Student: Which surface of the target does this minibinder cover? The target is an LXG domain-containing protein from Bacillales.

Target sequence: MSLNVFLGEIDAQSESMVASYHDMIEAMEGLMRAVNEFAFDRELQGKTYDSAKQYFAVTYRPLAQGMICLCEELIRQNQAFPQKFRADVATTDVIENEVRNQIRQLDTQI

Starting binder: GMTLKEVKEKSVDEFKEEVLKVAEEKGTEAARRKAERLINTYKFFAGLMYKVARNLEDEFSDEELVALLSRFLKILDKKLIEFAKS

Modelled complex:
Amino acid sequence: MSLNVFLGEIDAQSESMVASYHDMIEAMEGLMRAVNEFAFDRELQGKTYDSAKQYFAVTYRPLAQGMICLCEELIRQNQAFPQKFRADVATTDVIENEVRNQIRQLDTQI
Amino acid sequence: GMTLKEVKEKSVDEFKEEVLKVAEEKGTEAARRKAERLINTYKFFAGLMYKVARNLEDEFSDEELVALLSRFLKILDKKLIEFAKS
Repeated sequence: MSLNVFLGEIDAQSESMVASYHDMIEAMEGLMRAVNEFAFDRELQGKTYDSAKQYFAVTYRPLAQGMICLCEELIRQNQAFPQKFRADVATTDVIENEVRNQIRQLDTQI
Repeated sequence: GMTLKEVKEKSVDEFKEEVLKVAEEKGTEAARRKAERLINTYKFFAGLMYKVARNLEDEFSDEELVALLSRFLKILDKKLIEFAKS
């Protein structure tokens, strides 16, 4: 393996991992926009639907912002320590569990 | 009419078909990896929203919850497909 081919493979892998995290951030921002659009949507009208929309918006905006912050941290760590990528992949399961726990907390308050 | 579970499953299947078509049209491995990530993201939030709707069954009728879930997933689909095409 030539040095140039080896360096090209390392650069391509790093770019692919960073691109994956940027796609996750963009998807989470899309989720934020969807929650906001749903909250002000007029296809479902009435006080009952407005209450449910507010519940969704209050619940999911902070969660999506937290996931964006976590993805940004994964980008920083991955650029500094590419070998940490495997450990950071498990973070998605942690985020899902945290969101699931917060939903259960809200159910007990209702 | 459709159940909450059927709405979620149909919406996930339709999103998967739509986003994979976008990736095929772009024709790169990067576009395919982006599509796979968007599918996982959509599935995660569709499942989450389904569970939220299930927890509201005492306050809303099944028809109201189906409408809520269906509308949210339609909006989410649109936003993520726009991103996939960008």

Tutor: It covers a mostly helical, largely nonpolar face running from about S20 to Y60, using its own helices 2 and 3. The structures and all effects on binding are computed predictions, not measurements.

Student: The first trial is L48M in binder helix 2, where the leucine rests on target Y60. What happens?

Tutor: It is expected to hurt. No reliable pose emerges, so contacts cannot tell us why.

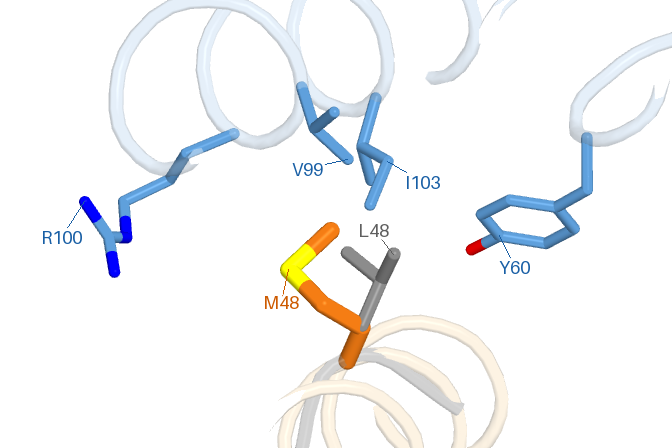
L48M is shown near target Y60, with the old side chain gray, the new one orange and target residues blue. The close-ups each come from a single predicted structure, whose polar contacts are dashed; the text follows the consensus of the predictions, so the two can differ.

Student: In helix 3, L68 touches target F38, L44, Y49 and A52. What about L68F?

Tutor: Little change is expected, so the parent sequence, our best so far, stays. Phenylalanine keeps target F38 and A52 and trades L44 and Y49 for F56, perhaps an even exchange.

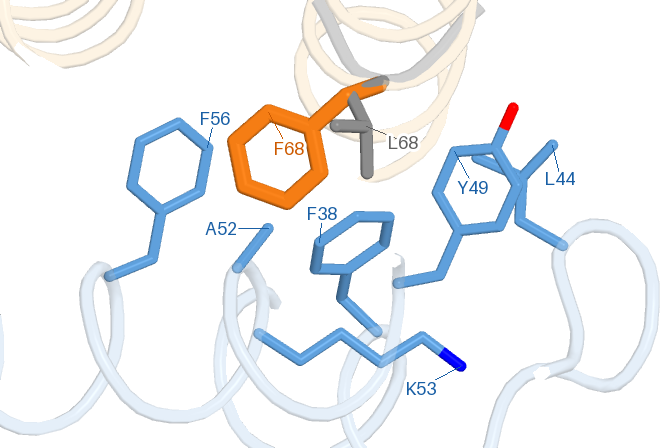
L68F is shown among target F38, L44, Y49, A52 and F56.

Student: And K34R, where the helix 2 lysine only grazes target D23?

Tutor: Although it keeps the charge, this mutation is expected to hurt. The binder's placement becomes uncertain, leaving the cause unclear.

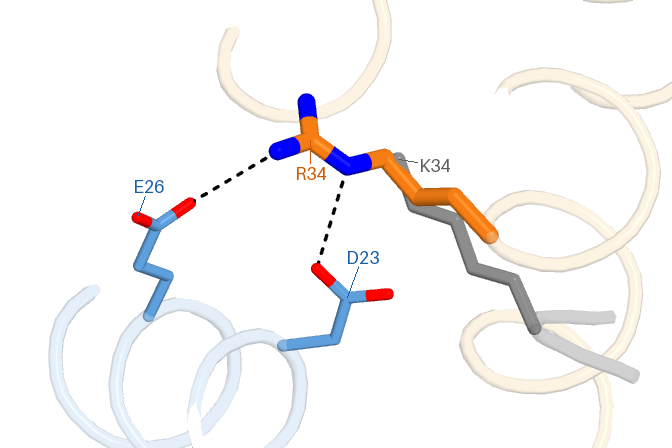
K34R appears beside target D23 and E26.

Student: R37L and V52L come together in helix 2. R37 hydrogen-bonds to target S20 and touches D23, while V52 meets target Y55, F56 and Y60.

Tutor: The pair is expected to help greatly, and both enter the parent sequence. L37 lies against target D23 and M24, and L52 adds target T59. Binder N55 gains a hydrogen bond to target Y55, and binder F45 a backbone one to target Y60. The leucines probably fit these partly nonpolar patches better, though neither can be credited alone.

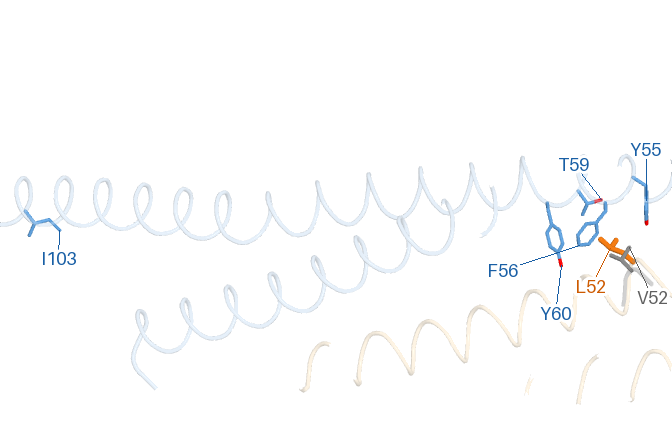
V52L is shown with target Y55, F56, T59 and Y60.

Student: E64 in helix 3 leans on target Y49. How does E64R fare?

Tutor: It is expected to hurt badly. There is no dependable pose to inspect, so blaming the reversed charge is only a guess.

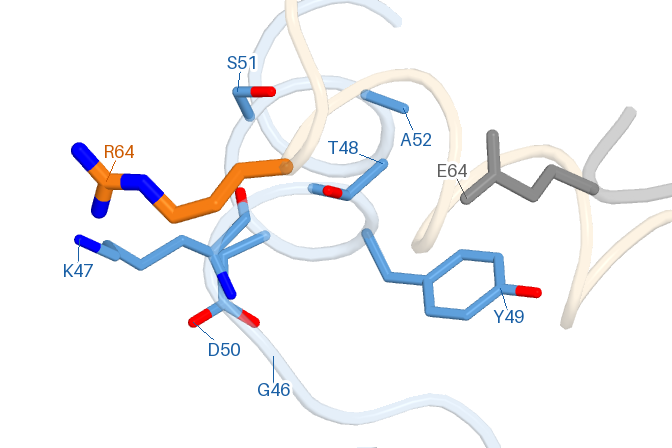
E64R appears near target T48, Y49 and D50.

Student: What of T41V? This helix 2 threonine just brushes target M24, A27 and M28.

Tutor: That is expected to help, and it joins the parent sequence. Valine settles against both methionines. Replacing a hydroxyl with a methyl likely suits this greasy patch while adding little bulk.

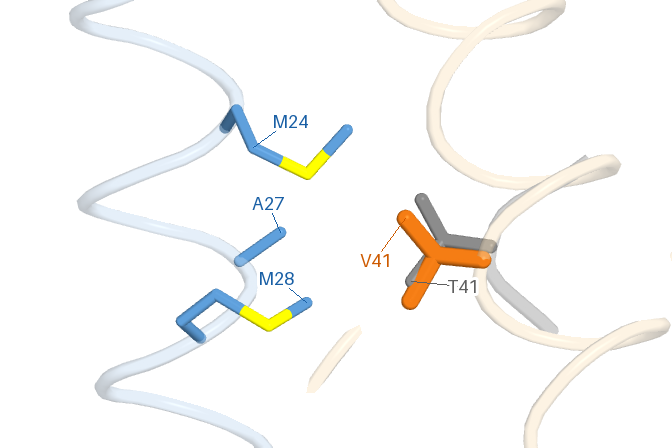
T41V is shown with target M24, A27 and M28.

Student: One turn along, F45 contacts target M28, L31, Y60 and L63. What does F45W do?

Tutor: We expect it to hurt a great deal. Tryptophan retains only L31 and loses the backbone hydrogen bond to Y60, suggesting that the larger ring does not fit.

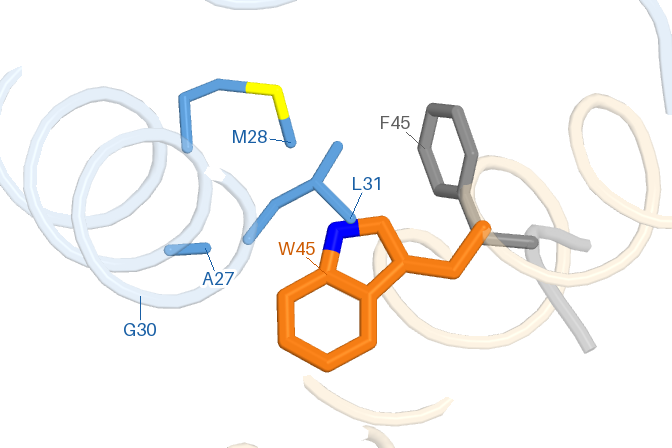
F45W appears beside target M28 and L31.

Student: Another trial pairs K34G with L38F in helix 2. K34 now rests on target D23, and L38 hardly reaches target A27.

Tutor: Together they are expected to hurt severely. F38 meets A27, but G34 scarcely reaches D23, which binder F83 also loses. Glycine may destabilize the helix or the ring may crowd the interface; this trial cannot separate them.

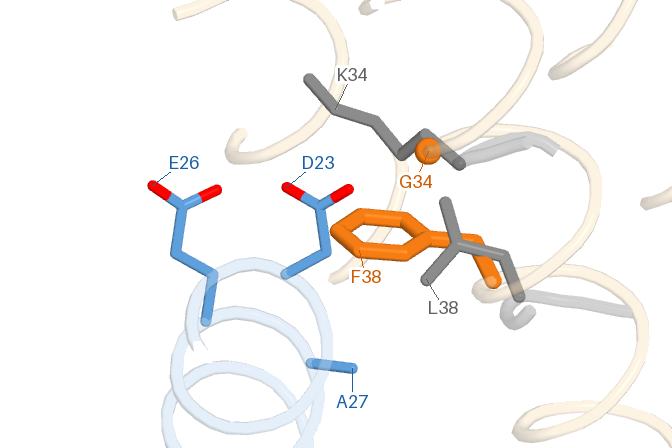
K34G and L38F are shown with target D23, E26 and A27.

Student: Back at E64, against target Y49, what about E64V?

Tutor: It is expected to hurt. Valine touches target T48 as well as Y49, but binder L52 loses target Y60 and binder N55 loses its hydrogen bond. The glutamate may help keep the binder properly seated.

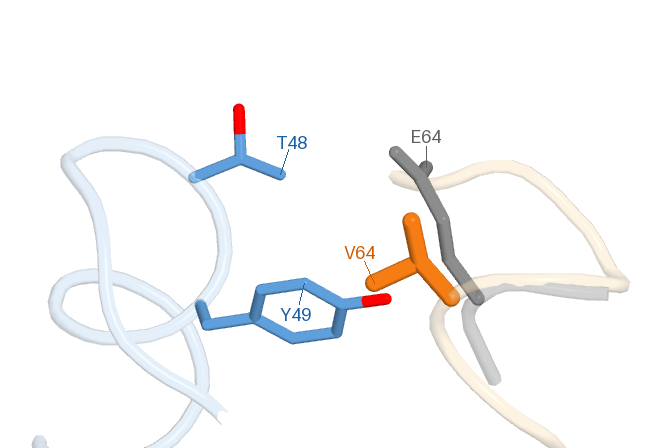
E64V appears beside target T48 and Y49.

Student: L37 sits against target D23 and M24. And L37A?

Tutor: Expect it to hurt considerably. Alanine loses M24, and binder V41 loses target M28. A new salt bridge from binder R33 to target D23 apparently cannot replace that nonpolar packing.

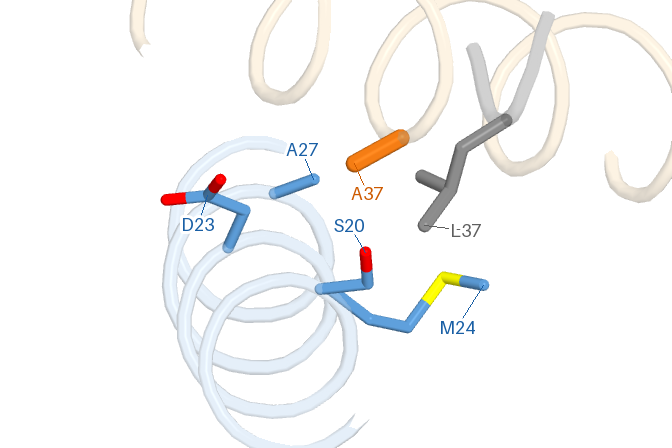
L37A is shown with target S20, D23, M24 and A27.

Student: How about R33L with L48F? In helix 2, R33 hydrogen-bonds to target S20, and L48 touches target Y60.

Tutor: The combination is expected to hurt. F48 reaches target T59, Y60 and L63, while L33 has no lasting partner. The lost hydrogen bond may outweigh the added packing, but either mutation could be responsible.

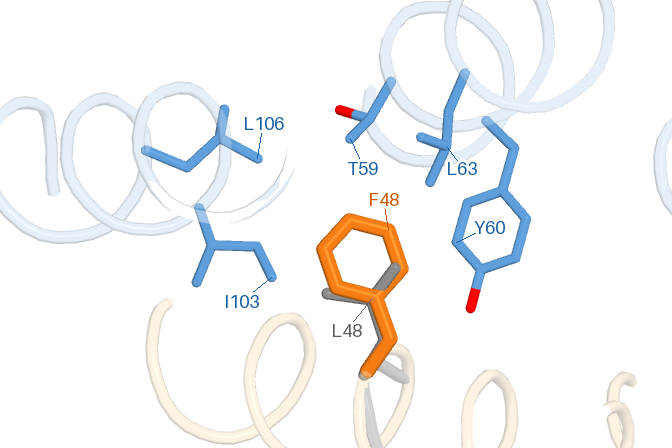
L48F appears among target T59, Y60 and L63.

Student: M49 in helix 2 contacts target F38 and F56, with a backbone hydrogen bond to Y60. What follows from M49A?

Tutor: It is expected to help, and the parent sequence takes it on. Alanine keeps only the backbone bond, while binder F72 gains target F56 and binder N55 nestles against target Y55. Removing the methionine may give other side chains room to settle.

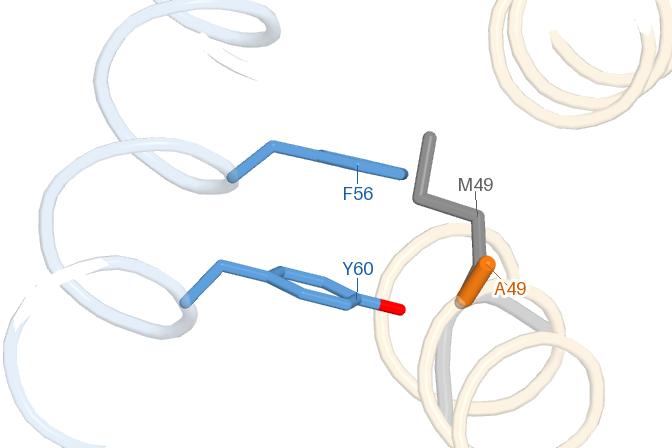
M49A is shown with target F56 and Y60.

Student: F72 in helix 3 now touches target V35, F38, F56 and Y60. What about F72R?

Tutor: That is expected to hurt greatly. No trustworthy pose results, but burying a charge in this aromatic cluster would plausibly be costly.

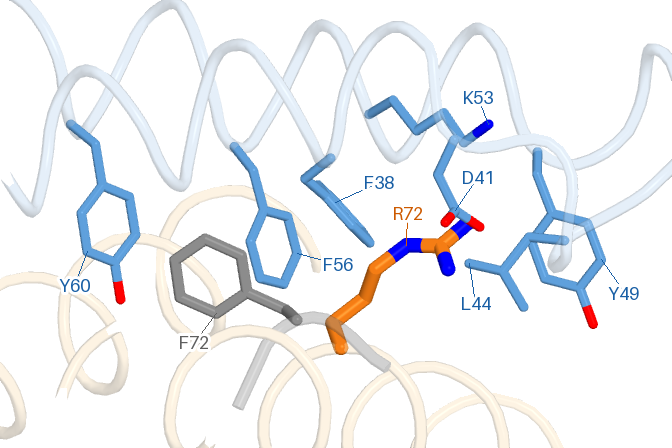
F72R appears near target F38, F56 and Y60.

Student: And F45Y, where the ring lies against target M28, L31 and Y60?

Tutor: It is expected to hurt badly. The complex is too uncertain to read, though this nonpolar site may tolerate neither extra size nor a polar group.

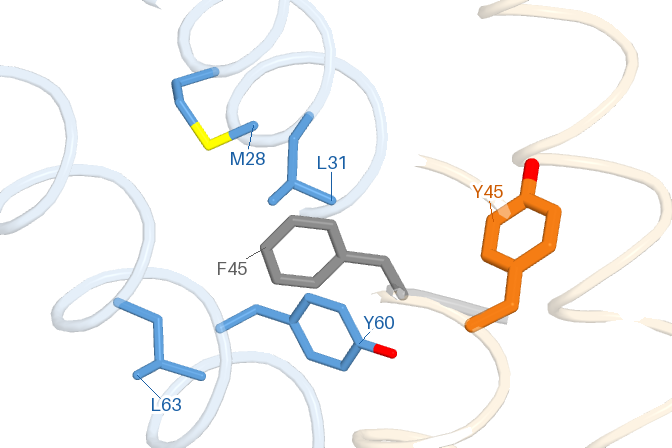
F45Y is shown with target M28, L31, Y60 and L63.

Student: What if L37W comes with E64L? L37 meets target D23 and M24, and E64 meets target Y49.

Tutor: These are expected to hurt severely. W37 adds target A27 and L64 adds target T48, yet binder V41 loses target M24 and M28. Tryptophan may prop the helix away, although losing the glutamate could also contribute.

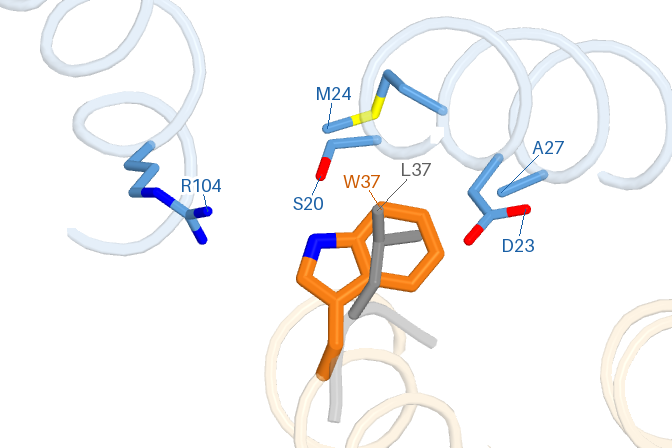
L37W appears beside target D23, M24 and A27.

Student: And L37I alone, at that same contact with target D23 and M24?

Tutor: It is expected to make little difference, so the parent sequence stands. Isoleucine swaps target D23 for S20 but keeps M24, probably the contact that matters.

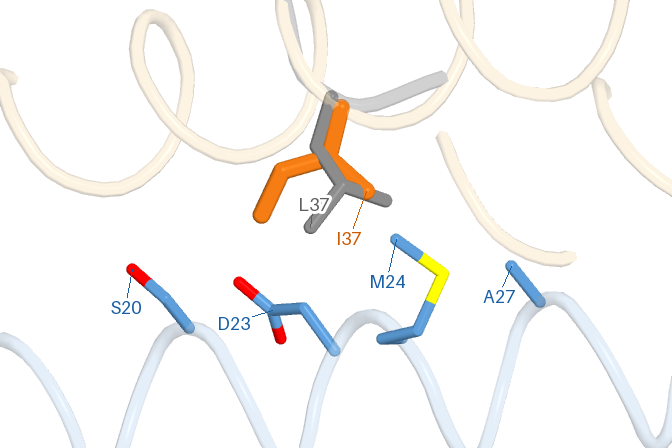
L37I is shown with target S20, D23 and M24.

Student: Which design ranks best overall?

Tutor: The one carrying R37L, T41V, M49A and V52L. It has a confidently modelled interface and is predicted to bind far better than the start.

Its sequence: GMTLKEVKEKSVDEFKEEVLKVAEEKGTEAARRKAELLINVYKFFAGLAYKLARNLEDEFSDEELVALLSRFLKILDKKLIEFAKS

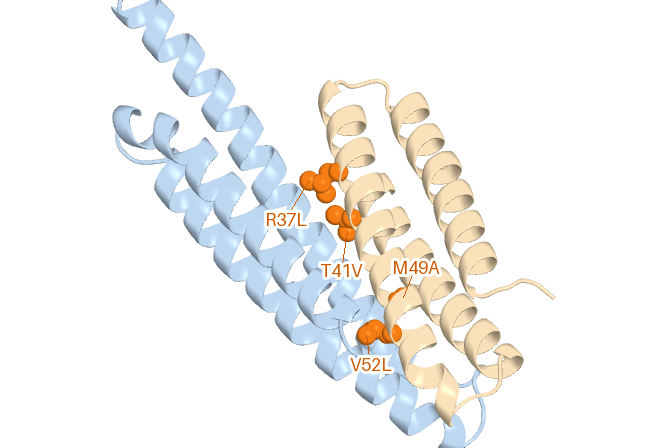
The whole complex shows the target pale blue and the binder pale orange, with side chains that differ from the start as orange spheres.

Student: So what does this target want from a binder?

Tutor: The predictions favor nonpolar side chains of well-matched size along helix 2. That means leucine or isoleucine at 37 against target M24, valine at 41 against M24 and M28, and phenylalanine at 45 against M28 and L31. Around target Y60, they favor leucines at binder positions 48 and 52, with a small alanine at 49.

On helix 3, they favor leucine or phenylalanine at 68 and phenylalanine at 72 against target F38 and F56, with glutamate kept at 64. Binder R71 and K79 form modelled salt bridges to target D41 and E37, though no trial tests them.

They disfavor larger rings at binder position 45, arginine at 34 or 72, methionine at 48 and alanine at 37. A side chain that reaches more of the target is not necessarily an improvement, especially when other residues lose their contacts.